Biochemist: The target is the protein with UniProt accession Q58102: LMDVHVLFSGGKDSSLSAVILKKLGYNPHLITINFGVIPSYKLAEETAKILGFKHKVITLDRKIVEKAADMIIEHKYPGPAIQYVHKTVLEILADEYSILADGTRRDDRVPKLSYSEIQSLEMRKNIQYITPLMGFGYKTLRHLASEFFILEEIKSGTKLSSDYEAEIRHILKERGESPEKYFPEHKQTRVVGLKKEI

The starting binder is an antibody Fv: VH: EVQLVESGGGLVKPGGSLRLSCAASGFTFSDYYMSWVRQTPEKRLEWVAYISTSGSTIYFPDSVQGRFTISRDNAKNSLYLQMNSLRAEDTAVYYCAREPWYDEEYFDYWGQGTTVTVSS VL: DIVMTQTPLSLSVTPGQPASISCKSSQSLLHYRGRTYLNWYLQKPGQSPQLLIYEVSNRFSGVPDRFSGSGSGTDFTLKISRVEAEDVGVYYCMQSIQLPYTFGGGTKVEIK

Structure prediction before any mutation:
């Protein structure tokens, strides 16, 4: 079995990516990134236990999300900042792991590497970067997720999430900004159970 | 074919209670988020309740928080809205509405509505 | 709460002529992941609302191609290229980027 390290938030997309990779014969290792701002990884830890995959939390330099907050305040829009964080995380992980994956979807805009960015990352770091959901539209993803998962929704910003948003929101508050100005209170999902064995 | 049929509307005095029901058919009910949306006599639409597929996650706007409760019975393909401490401003046609759960945040099908009138 | 403002409040249109309805939100409906959560509904006389367009510009199943949606950020437009008698009713925009979901006040379309 080939080991694959999956960037993991505990949400439906990163969970489905891990399941698909397992079904394809990989051995998934789930990685949740933290920046030392708040313990945002706790929900992802719970979901990893539900899925039955090995999981670890990697703490990276807080300065990465400090810069993301700077970008948001300057540009008044979080997209470029989220893209910057994700690319930076991939660059760092690529120094340590030879096969990386995440939950990027065909219909995502941010975070998402372009084809040329993927080629550059793979060539410079001598790695494989796998995005298992890119070949599927939302109807197929919905069907696959409904076969495996029990989901719950929460509003973003009302509970900790294990994506980059929670810690960036916290830094914005520390600086006297209102995170709601930049990050909508949108529904987010988490996996809370399995309908069948993986 | 997707069908949503509301019932339980009527005339009620302020401070009273009503329980609305919505019977679903033609789809896998347990795969969908459900909402109640009301339409005032002035024809304004207002979302008033949301429930997740399992019933474990529930939201209300401030206007009805603490007075309304929402529930579902997936075995019976049924959605319920319990309305307590009713006020004149709760007078509306109440629709149940279906929302796909996988990042599709819109109401793709609505029922025919049931009328609630709150007056002395 | 996000305020949704529709203009005009009513339209009287000669059959076969175009119609255009504006919807403005009090804050951006663009999520940073790239999707814009603006939807359009039509309520025909005596009927419940029905979905026309989701996520700005996607026609729901069975919606004729004379209906089109456009816009970005806070400014959105629904166009009917040639109005027909069955298009009469009240059109509502709705944001679903955050709870509470909120609707515009409606635009009544009539045939003159």
């Amino acid at each position: 079995l080939m080991d694959v390290h999956v960037l993991f938030s505990g949400g439906k997309d990163s969970s489905l990516s891990a399941v698909i990779l397992k079904k394809l014969g990989y051995n998934p290792h789930l990685i949740t990134i933290n920046f030392g701002v708040i313990p945002s990884y706790k929900l992802a830890e719970e979901t990893a236990k539900i899925l039955g995959f090995k999981h670890k939390v990697i703490t990276l330099d807080r300065k990465i999300v400090e810069k993301a907050a700077d970008m948001i305040i300057e540009h008044k829009y979080p997209g470029p900042a989220i893209q910057y964080v994700h690319k930076t995380v991939l660059e760092i992980l690529a120094d340590e792991y030879s096969i990386l994956a995440d939950g990027t979807r065909r219909d995502d805009r941010v975070p998402k590497l372009s084809y040329s960015e993927i080629q550059s990352l793979e060539m410079r770091k001598n790695i494989q970067y796998i995005t298992p959901l890119m070949g599927f539209g939302y109807k197929t993803l919905r069907h696959l997720a409904s076969e495996f998962f029990i989901l719950e929704e929460i509003k973003s910003g009302t509970k900790l999430s294990s994506d980059y948003e929670a810690e960036i929101r916290h830094i914005l508050k520390e600086r006297g900004e209102s995170p709601e100005k930049y990050f909508p209170e949108h529904k987010q999902t988490r996996v809370v159970g399995l309908k069948k064995e993986i | 074919e997707v069908q949503l049929v509301e019932s339980g509307g009527g005339l009620v005095k302020p401070g009273g209670s009503l329980r609305l029901s919505c019977a679903a058919s033609g789809f896998t009910f347990s795969d969908y988020y459900m909402s109640w949306v009301r339409q005032t006599p002035e024809k304004r639409l207002e979302w008033v309740a949301y429930i997740s597929t399992s019933g474990s996650t529930i939201y209300f706007p401030d206007s009805v928080q603490g007075r309304f409760t929402i529930s579902r019975d997936n075995a019976k393909n049924s959605l319920y809205l319990q309305m307590n401490s009713l006020r004149a401003e709760d007078t509306a046609v109440y629709y149940c509405a279906r929302e796909p759960w996988y990042d599709e945040e819109y109401f793709d099908y609505w029922g025919q509505g049931t009328t609630v009138t709150v007056s002395s | 709460d996000i305020v949704m403002t529709q203009t005009p409040l009513s339209l009287s249109v000669t059959p076969g002529q175009p119609a255009s309805i504006s919807c403005k939100s009090s804050q951006s409906l663009l999520h940073y992941r790239g999707r814009t959560y603006l939807n359009w509904y039509l309520q025909k006389p005596g009927q419940s609302p029905q979905l026309l367009i989701y996520e700005v510009s996607n026609r729901f199943s069975g919606v004729p191609d004379r209906f089109s949606g456009s816009g970005s950020g806070t400014d959105f437009t629904l166009k009917i290229s040639r109005v027909e008698a069955e298009d009469v009713g009240v059109y509502y925009c709705m944001q679903s980027i955050q709870l509470p979901y909120t609707f515009g006040g409606g635009t009544k379309v009539e045939i003159k």

What does the site look like?

Structural biologist: It is highly charged. A target strand carries Leu151, Glu152, Glu153 and Lys155, helices supply Lys12, Asp13, Tyr138 and Arg142, and another stretch presents His186 and Lys187. Structures and binding changes here all come from computer prediction, not experiment. Binder residues are marked VH or VL, unmarked ones are the target's, and numbering is sequential along each chain.

Biochemist: In VH S54R + VL Q27K, the serine grazes Glu152 and the glutamine has no steady contact. True or false: this variant and the start bind about equally?

Structural biologist: True, as predicted, so the start remains the current lead. VH Arg54 lies against Ile150, Glu152 and Val192, and VL Lys27 skims Glu180 and Pro184. Contacts lost elsewhere may offset these.

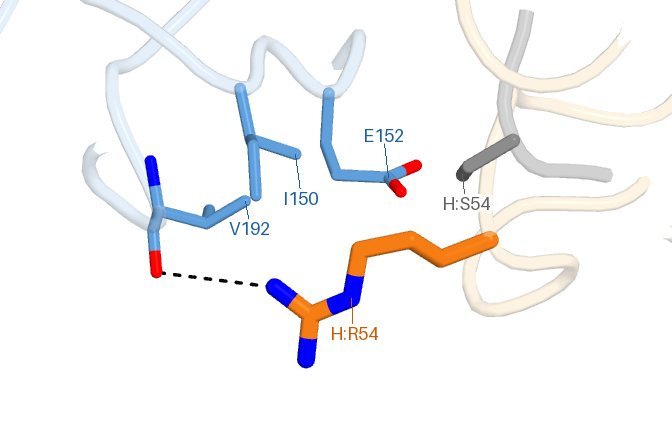
VH S54R, with the old side chain gray, the new one orange, and target Ile150, Glu152 and Val192 blue. Dashes in these pictures mark polar contacts in a single prediction; the text counts only contacts that most of the models share.

Biochemist: Is VH Y102F favorable? This CDR-H3 tyrosine rests against Lys12, Leu141, Arg142 and Ala145 and hydrogen-bonds to Asp13.

Structural biologist: No, it is predicted to be unfavorable. The ring shifts toward Leu151, Glu153 and Thr189, perhaps because no hydroxyl ties it to Asp13.

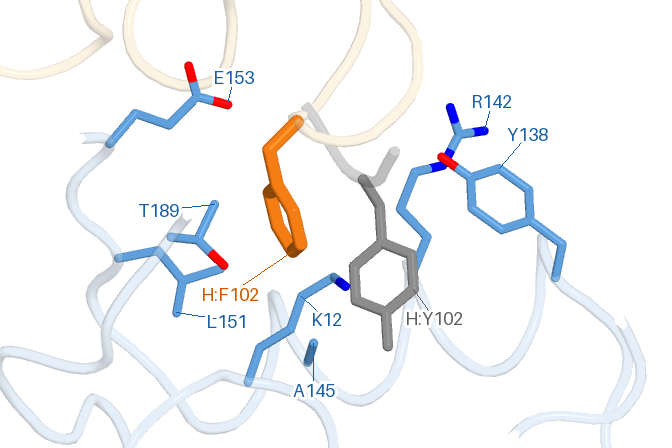
VH Y102F with target Lys12, Tyr138, Leu151, Glu153 and Thr189.

Biochemist: Would VH Y102I, replacing that same tyrosine, make the binder better?

Structural biologist: Probably, yes, and it becomes the current lead. The isoleucine nestles against Leu151, Glu152, Glu153 and Thr189, while VH Trp101 picks up Lys12. A compact, branched side chain may fit that strand better than a ring.

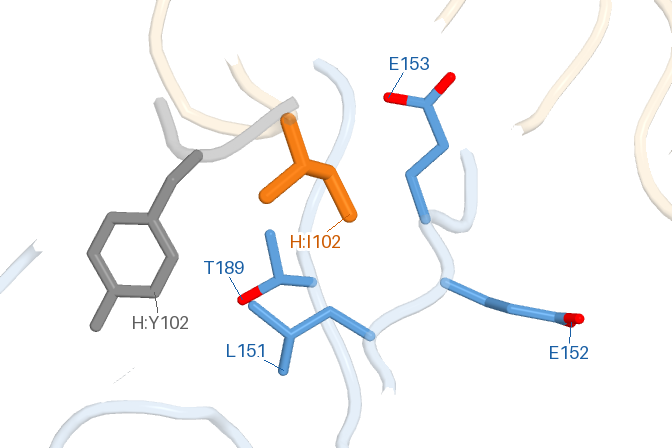
VH Y102I, old binder overlaid on the new pose, with target Leu151, Glu152, Glu153 and Thr189.

Biochemist: Consider VH D103E + VL R33Q. The aspartate forms salt bridges with Lys12 and Arg105, the arginine with Asp13 and Asp108. Is binding raised, lowered or preserved?

Structural biologist: Preserved, in the prediction, and neither is kept. VH Glu103 retains the Lys12 bridge. VL Gln33 keeps only a backbone hydrogen bond to Arg109, suggesting the arginine's bridges are dispensable here.

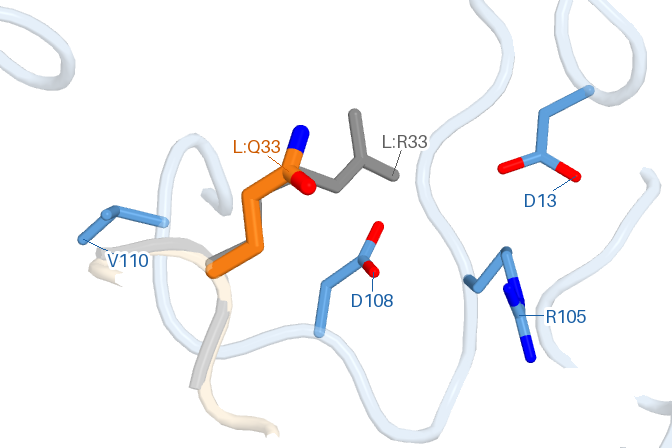
VL R33Q with target Asp13, Arg105, Asp108 and Val110.

Biochemist: VH I102F + VH D103E changes the isoleucine on the strand and the aspartate bridging Lys12 and Arg105. True or false: it binds about as well as the current lead?

Structural biologist: False; predicted binding is worse. The glutamate keeps both bridges but sits near like-charged Asp13. The phenylalanine reaches Lys12, which VH Trp101 loses. Either change could contribute.

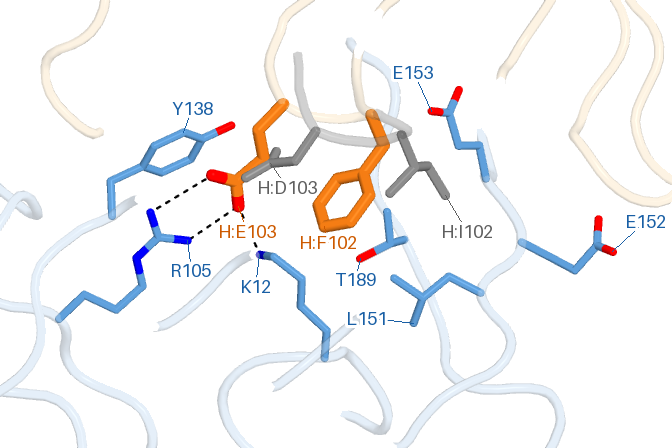
VH I102F + VH D103E with target Lys12, Arg105, Tyr138 and Glu153.

Biochemist: Is VH D31Y + VH I102Y + VL R33Q favorable? The aspartate has no stable partner, the isoleucine meets the strand, and the arginine pairs with Asp13 and Asp108.

Structural biologist: No, it is predicted to be far worse. No reliable binding arrangement emerges, so contacts cannot explain why.

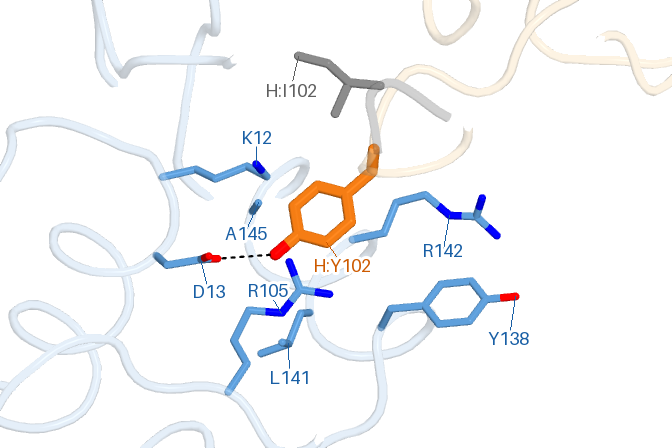
VH I102Y, old binder overlaid on the new pose, with target Lys12, Asp13 and Arg142.

Biochemist: Would VH I102Y + VL E55K help? It replaces that isoleucine and a glutamate with no steady target contact.

Structural biologist: Probably not; it looks worse. The lysine finds no partner, and the tyrosine returns to Asp13 and the helices. Leaving the strand is the likely cost.

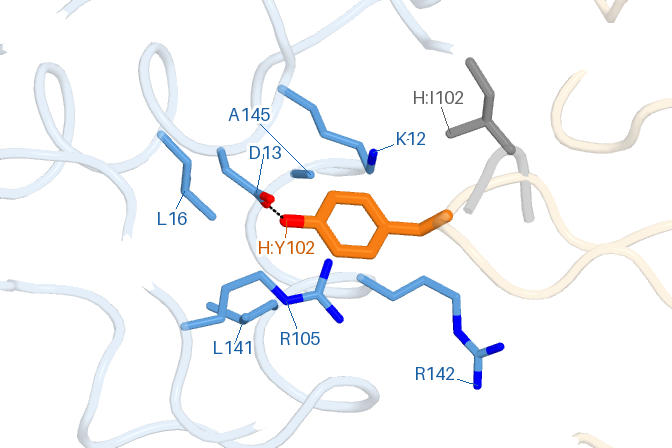
VH I102Y, old binder overlaid on the new pose, with target Asp13, Leu141 and Ala145.

Biochemist: Consider VH Y33R + VH P100E + VH E104F. The tyrosine lies on Glu153, the proline's backbone bonds to Arg142, and the glutamate holds Tyr138 and Arg142. Does binding rise, fall or hold?

Structural biologist: It is predicted to fall. VH Arg33 bridges to Glu153 and VH Glu100 to Arg142, but the new arginine approaches positive Lys187, and VH Phe104 offers only packing on Tyr138. Repulsion and lost polar bonds may outweigh the gains.

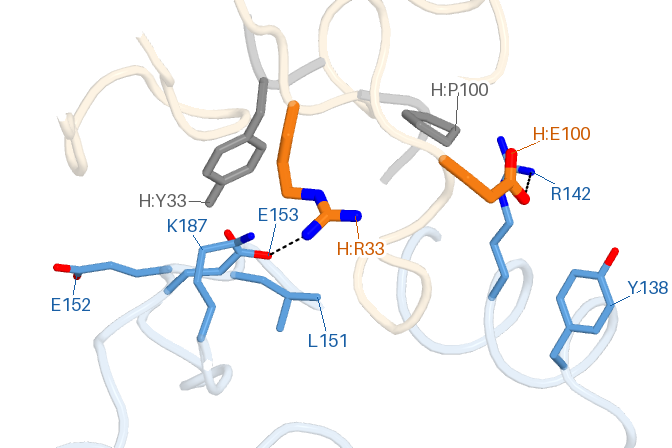
VH Y33R + VH P100E with target Arg142, Glu153 and Lys187.

Biochemist: VH S54R alone replaces a serine now hydrogen-bonded to Glu152. True or false: binding stays about equal?

Structural biologist: False; predicted binding is slightly better, making this the current lead. The arginine only brushes Ile150, Glu152 and Val192, so its contacts hardly explain the gain.

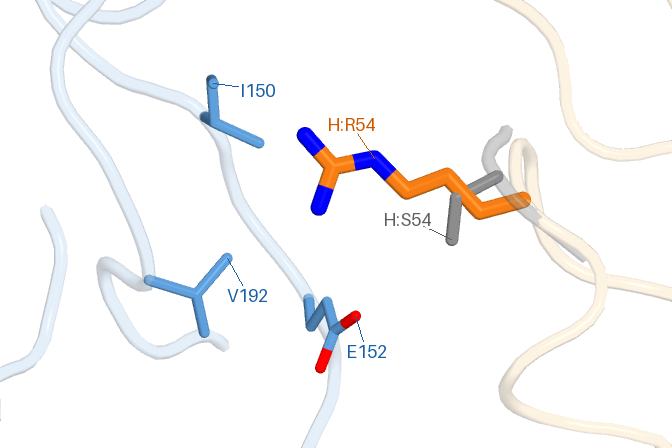
VH S54R with target Ile150, Glu152 and Val192.

Biochemist: Is VH R54S + VH I102Y + VL R33Q favorable? It changes that lightly engaged arginine, the isoleucine on the strand and the arginine bridging Asp13 and Asp108.

Structural biologist: No, the prediction is far worse. The serine regains Glu152, the tyrosine regains Asp13, and the glutamine forms no salt bridges. Undoing both accepted mutations probably explains part of the drop.

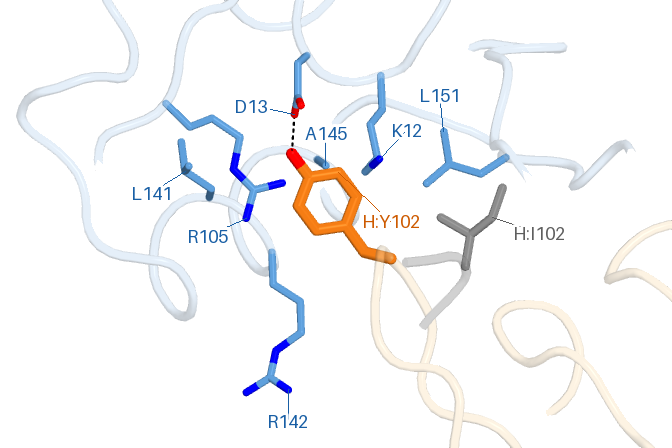
VH I102Y, old binder overlaid on the new pose, with target Lys12, Asp13 and Leu151.

Biochemist: Would VH S56K + VL H31N + VL L99Y improve things? The serine bonds to Glu152, the histidine sits against His186, and the leucine grazes Glu185.

Structural biologist: Probably not; it looks far worse. VL Tyr99 reaches Glu153 and Lys187, but VH Lys56 merely rests on Glu152, and VL Asn31 leaves His186. The lost hydrogen bond and ring packing may both matter.

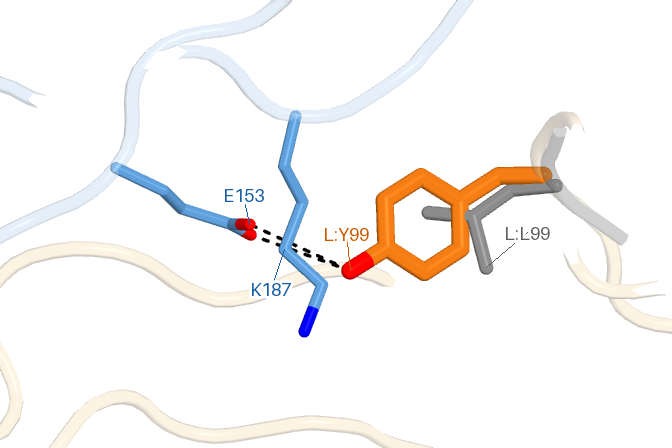
VL L99Y with target Glu153 and Lys187.

Biochemist: Consider VH I102F + VL R33Q, again replacing the strand's isoleucine partner and the arginine at Asp13 and Asp108. Is binding raised, lowered or preserved?

Structural biologist: Lowered sharply, in the prediction. The modelled complex is too uncertain to supply a structural reason.

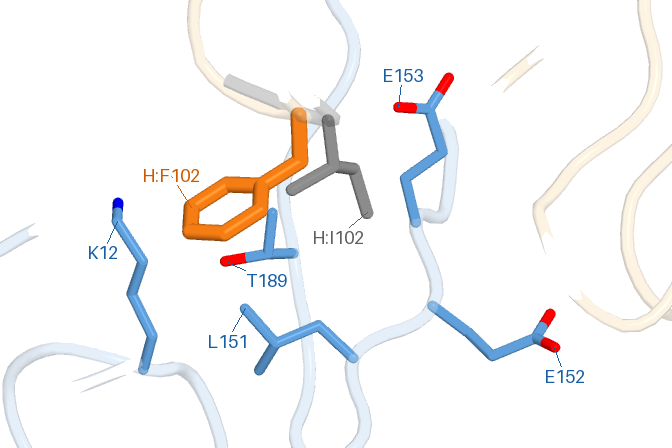
VH I102F with target Lys12, Leu151, Glu153 and Thr189.

Biochemist: In VH Y50W + VH S52N + VH I102F, the tyrosine bonds to Glu153, the serine has no steady partner, and the isoleucine lies on the strand. True or false: binding is about unchanged?

Structural biologist: False; it is predicted to be slightly better, and this becomes the current lead. VH Trp50 covers Glu153 and Lys187, VH Asn52 hydrogen-bonds to Glu153, and VH Phe102 settles against Lys12, Arg105, Tyr138, Leu141 and Arg142. Perhaps CDR-H2 now holds the strand while the ring takes the helices, but no single mutation can be credited.

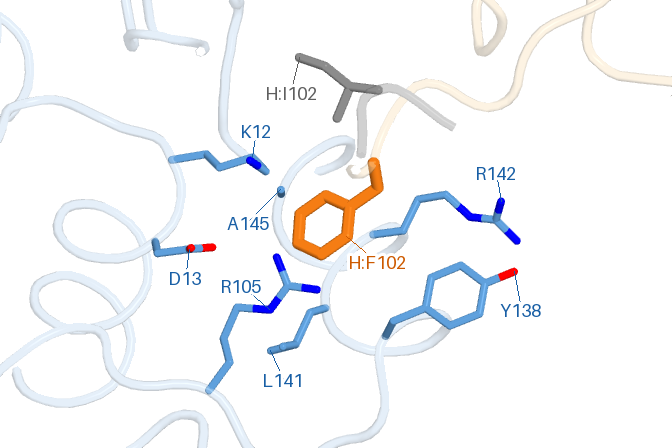
VH I102F, old binder overlaid on the new pose, with target Lys12, Tyr138, Leu141 and Arg142.

Biochemist: Is VH Y59Q favorable? The tyrosine leans on Lys155.

Structural biologist: No, it is computed to be unfavorable. Glutamine scarcely reaches Lys155, whose long carbon chain probably prefers a broad ring.

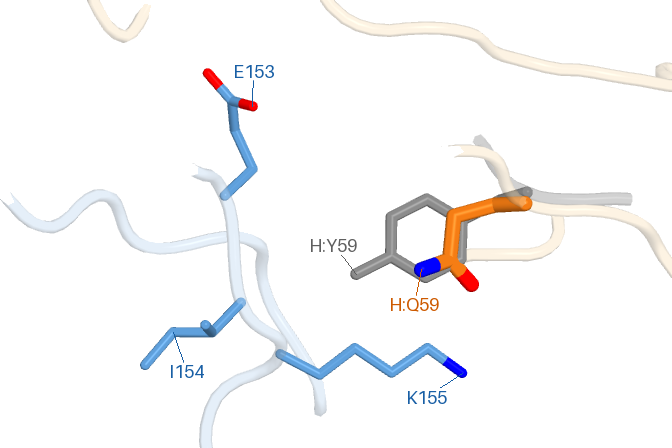
VH Y59Q with target Glu153, Ile154 and Lys155.

Biochemist: Would VH S35N + VH D103E + VL R33Q make it better? The serine has no steady contact, the aspartate bridges Lys12 and Arg105, and the arginine bridges Asp108.

Structural biologist: Probably, yes; it becomes the current lead. VH Glu103 keeps both bridges and adds packing on Lys12, VL Gln33 skims Arg109 and Val110, and VH Asn35 has no target partner. The glutamate and glutamine together were neutral earlier, so the asparagine or the changed surroundings may matter.

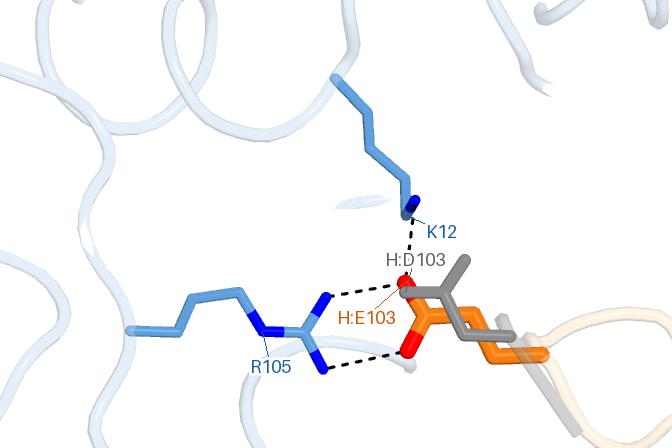
VH D103E with target Lys12 and Arg105.

Biochemist: Consider VH W50D, replacing the ring over Glu153 and Lys187. Does binding rise, fall or hold?

Structural biologist: Predicted binding falls. The aspartate pairs with Lys155, and VH Asn52 loses Glu153. A small acid seems a poor substitute for a broad ring beside that glutamate.

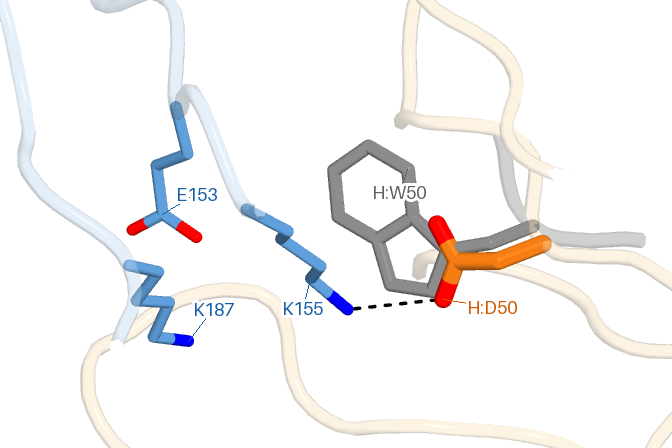
VH W50D with target Glu153, Lys155 and Lys187.

Biochemist: VL E55K alone reverses a charge with no steady target contact. True or false: binding stays about equal?

Structural biologist: True, by prediction, and the current lead stays. The lysine also lacks a partner, which probably explains the indifference.

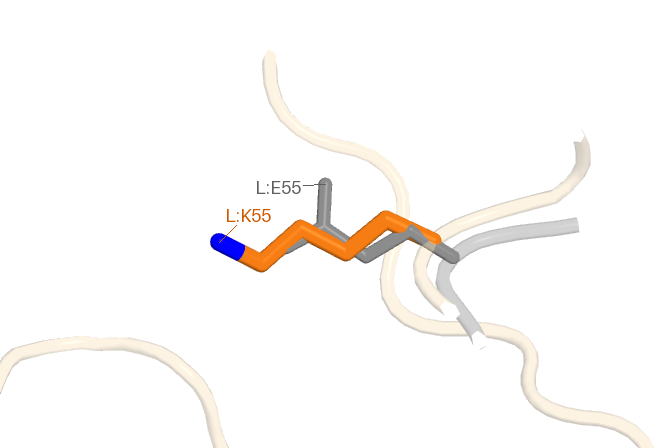
VL E55K, with no target residue close enough to draw.

Biochemist: Is VH N52S + VH F102Y + VL E55K favorable? The asparagine bonds to Glu153, the phenylalanine meets the helices, and the glutamate remains unengaged.

Structural biologist: No, it is predicted to be far worse. VH Ser52 hardly reaches Glu153, and VH Tyr102 gains Asp13 but loses Tyr138. Since the lysine alone is neutral, the VH mutations are the likelier cause.

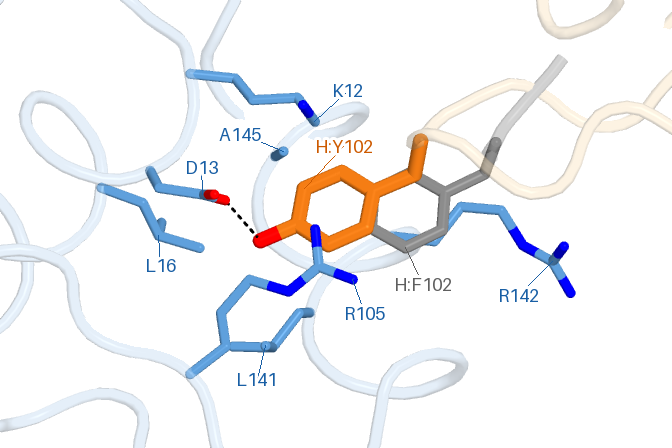
VH F102Y with target Lys12, Asp13, Leu141 and Arg142.

Biochemist: Would VH R54M be an improvement? The arginine now lies on Ile150, bonds to Leu151's backbone and bridges to Glu152.

Structural biologist: Probably not; it looks worse. Methionine makes no lasting contact, suggesting that length cannot replace charge and hydrogen bonding here.

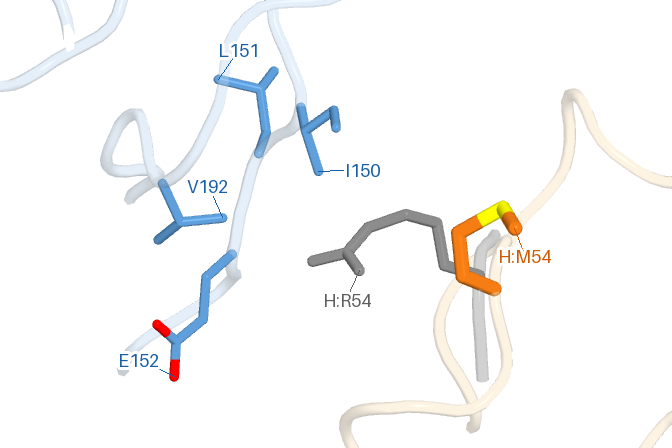
VH R54M with target Ile150, Leu151, Glu152 and Val192.

Biochemist: Which design comes out best overall?

Structural biologist: The one carrying VH S35N + Y50W + S52N + S54R + Y102F + D103E and VL R33Q, predicted to bind far better than the start: VH: EVQLVESGGGLVKPGGSLRLSCAASGFTFSDYYMNWVRQTPEKRLEWVAWINTRGSTIYFPDSVQGRFTISRDNAKNSLYLQMNSLRAEDTAVYYCAREPWFEEEYFDYWGQGTTVTVSS VL: DIVMTQTPLSLSVTPGQPASISCKSSQSLLHYQGRTYLNWYLQKPGQSPQLLIYEVSNRFSGVPDRFSGSGSGTDFTLKISRVEAEDVGVYYCMQSIQLPYTFGGGTKVEIK

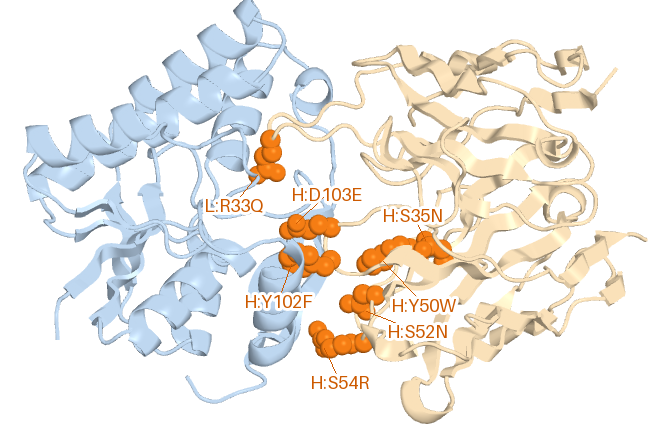
The whole final complex, target pale blue and binder pale orange, with side chains that differ from the start as orange spheres.

Biochemist: So what does this target want from a binder?

Structural biologist: Along the strand, the predictions favor rings and hydrogen-bond donors: VH Tyr33, VH Trp50 and VH Asn52 around Glu153, VH Arg54 and VH Ser56 at Glu152, and VH Tyr59 on Lys155.

In CDR-H3 they favor a hydrophobic residue at VH 102, isoleucine with the original CDR-H2 or phenylalanine with the remodelled one. Acids at VH 99, 103 and 105 meet Lys12, Arg105 and Lys187. VL His31 and VL Tyr37 hold His186, and VL Tyr32 covers Tyr77 and Phe183, though none of those acids or VL rings is tested alone.

The predictions discourage shrinking the rings at VH 50 and 59, replacing VH Arg54 with methionine, or restoring tyrosine at VH 102. They also favor judging mutations in context, since a new salt bridge need not repay lost packing, and the same side chain can fare differently with different neighbors.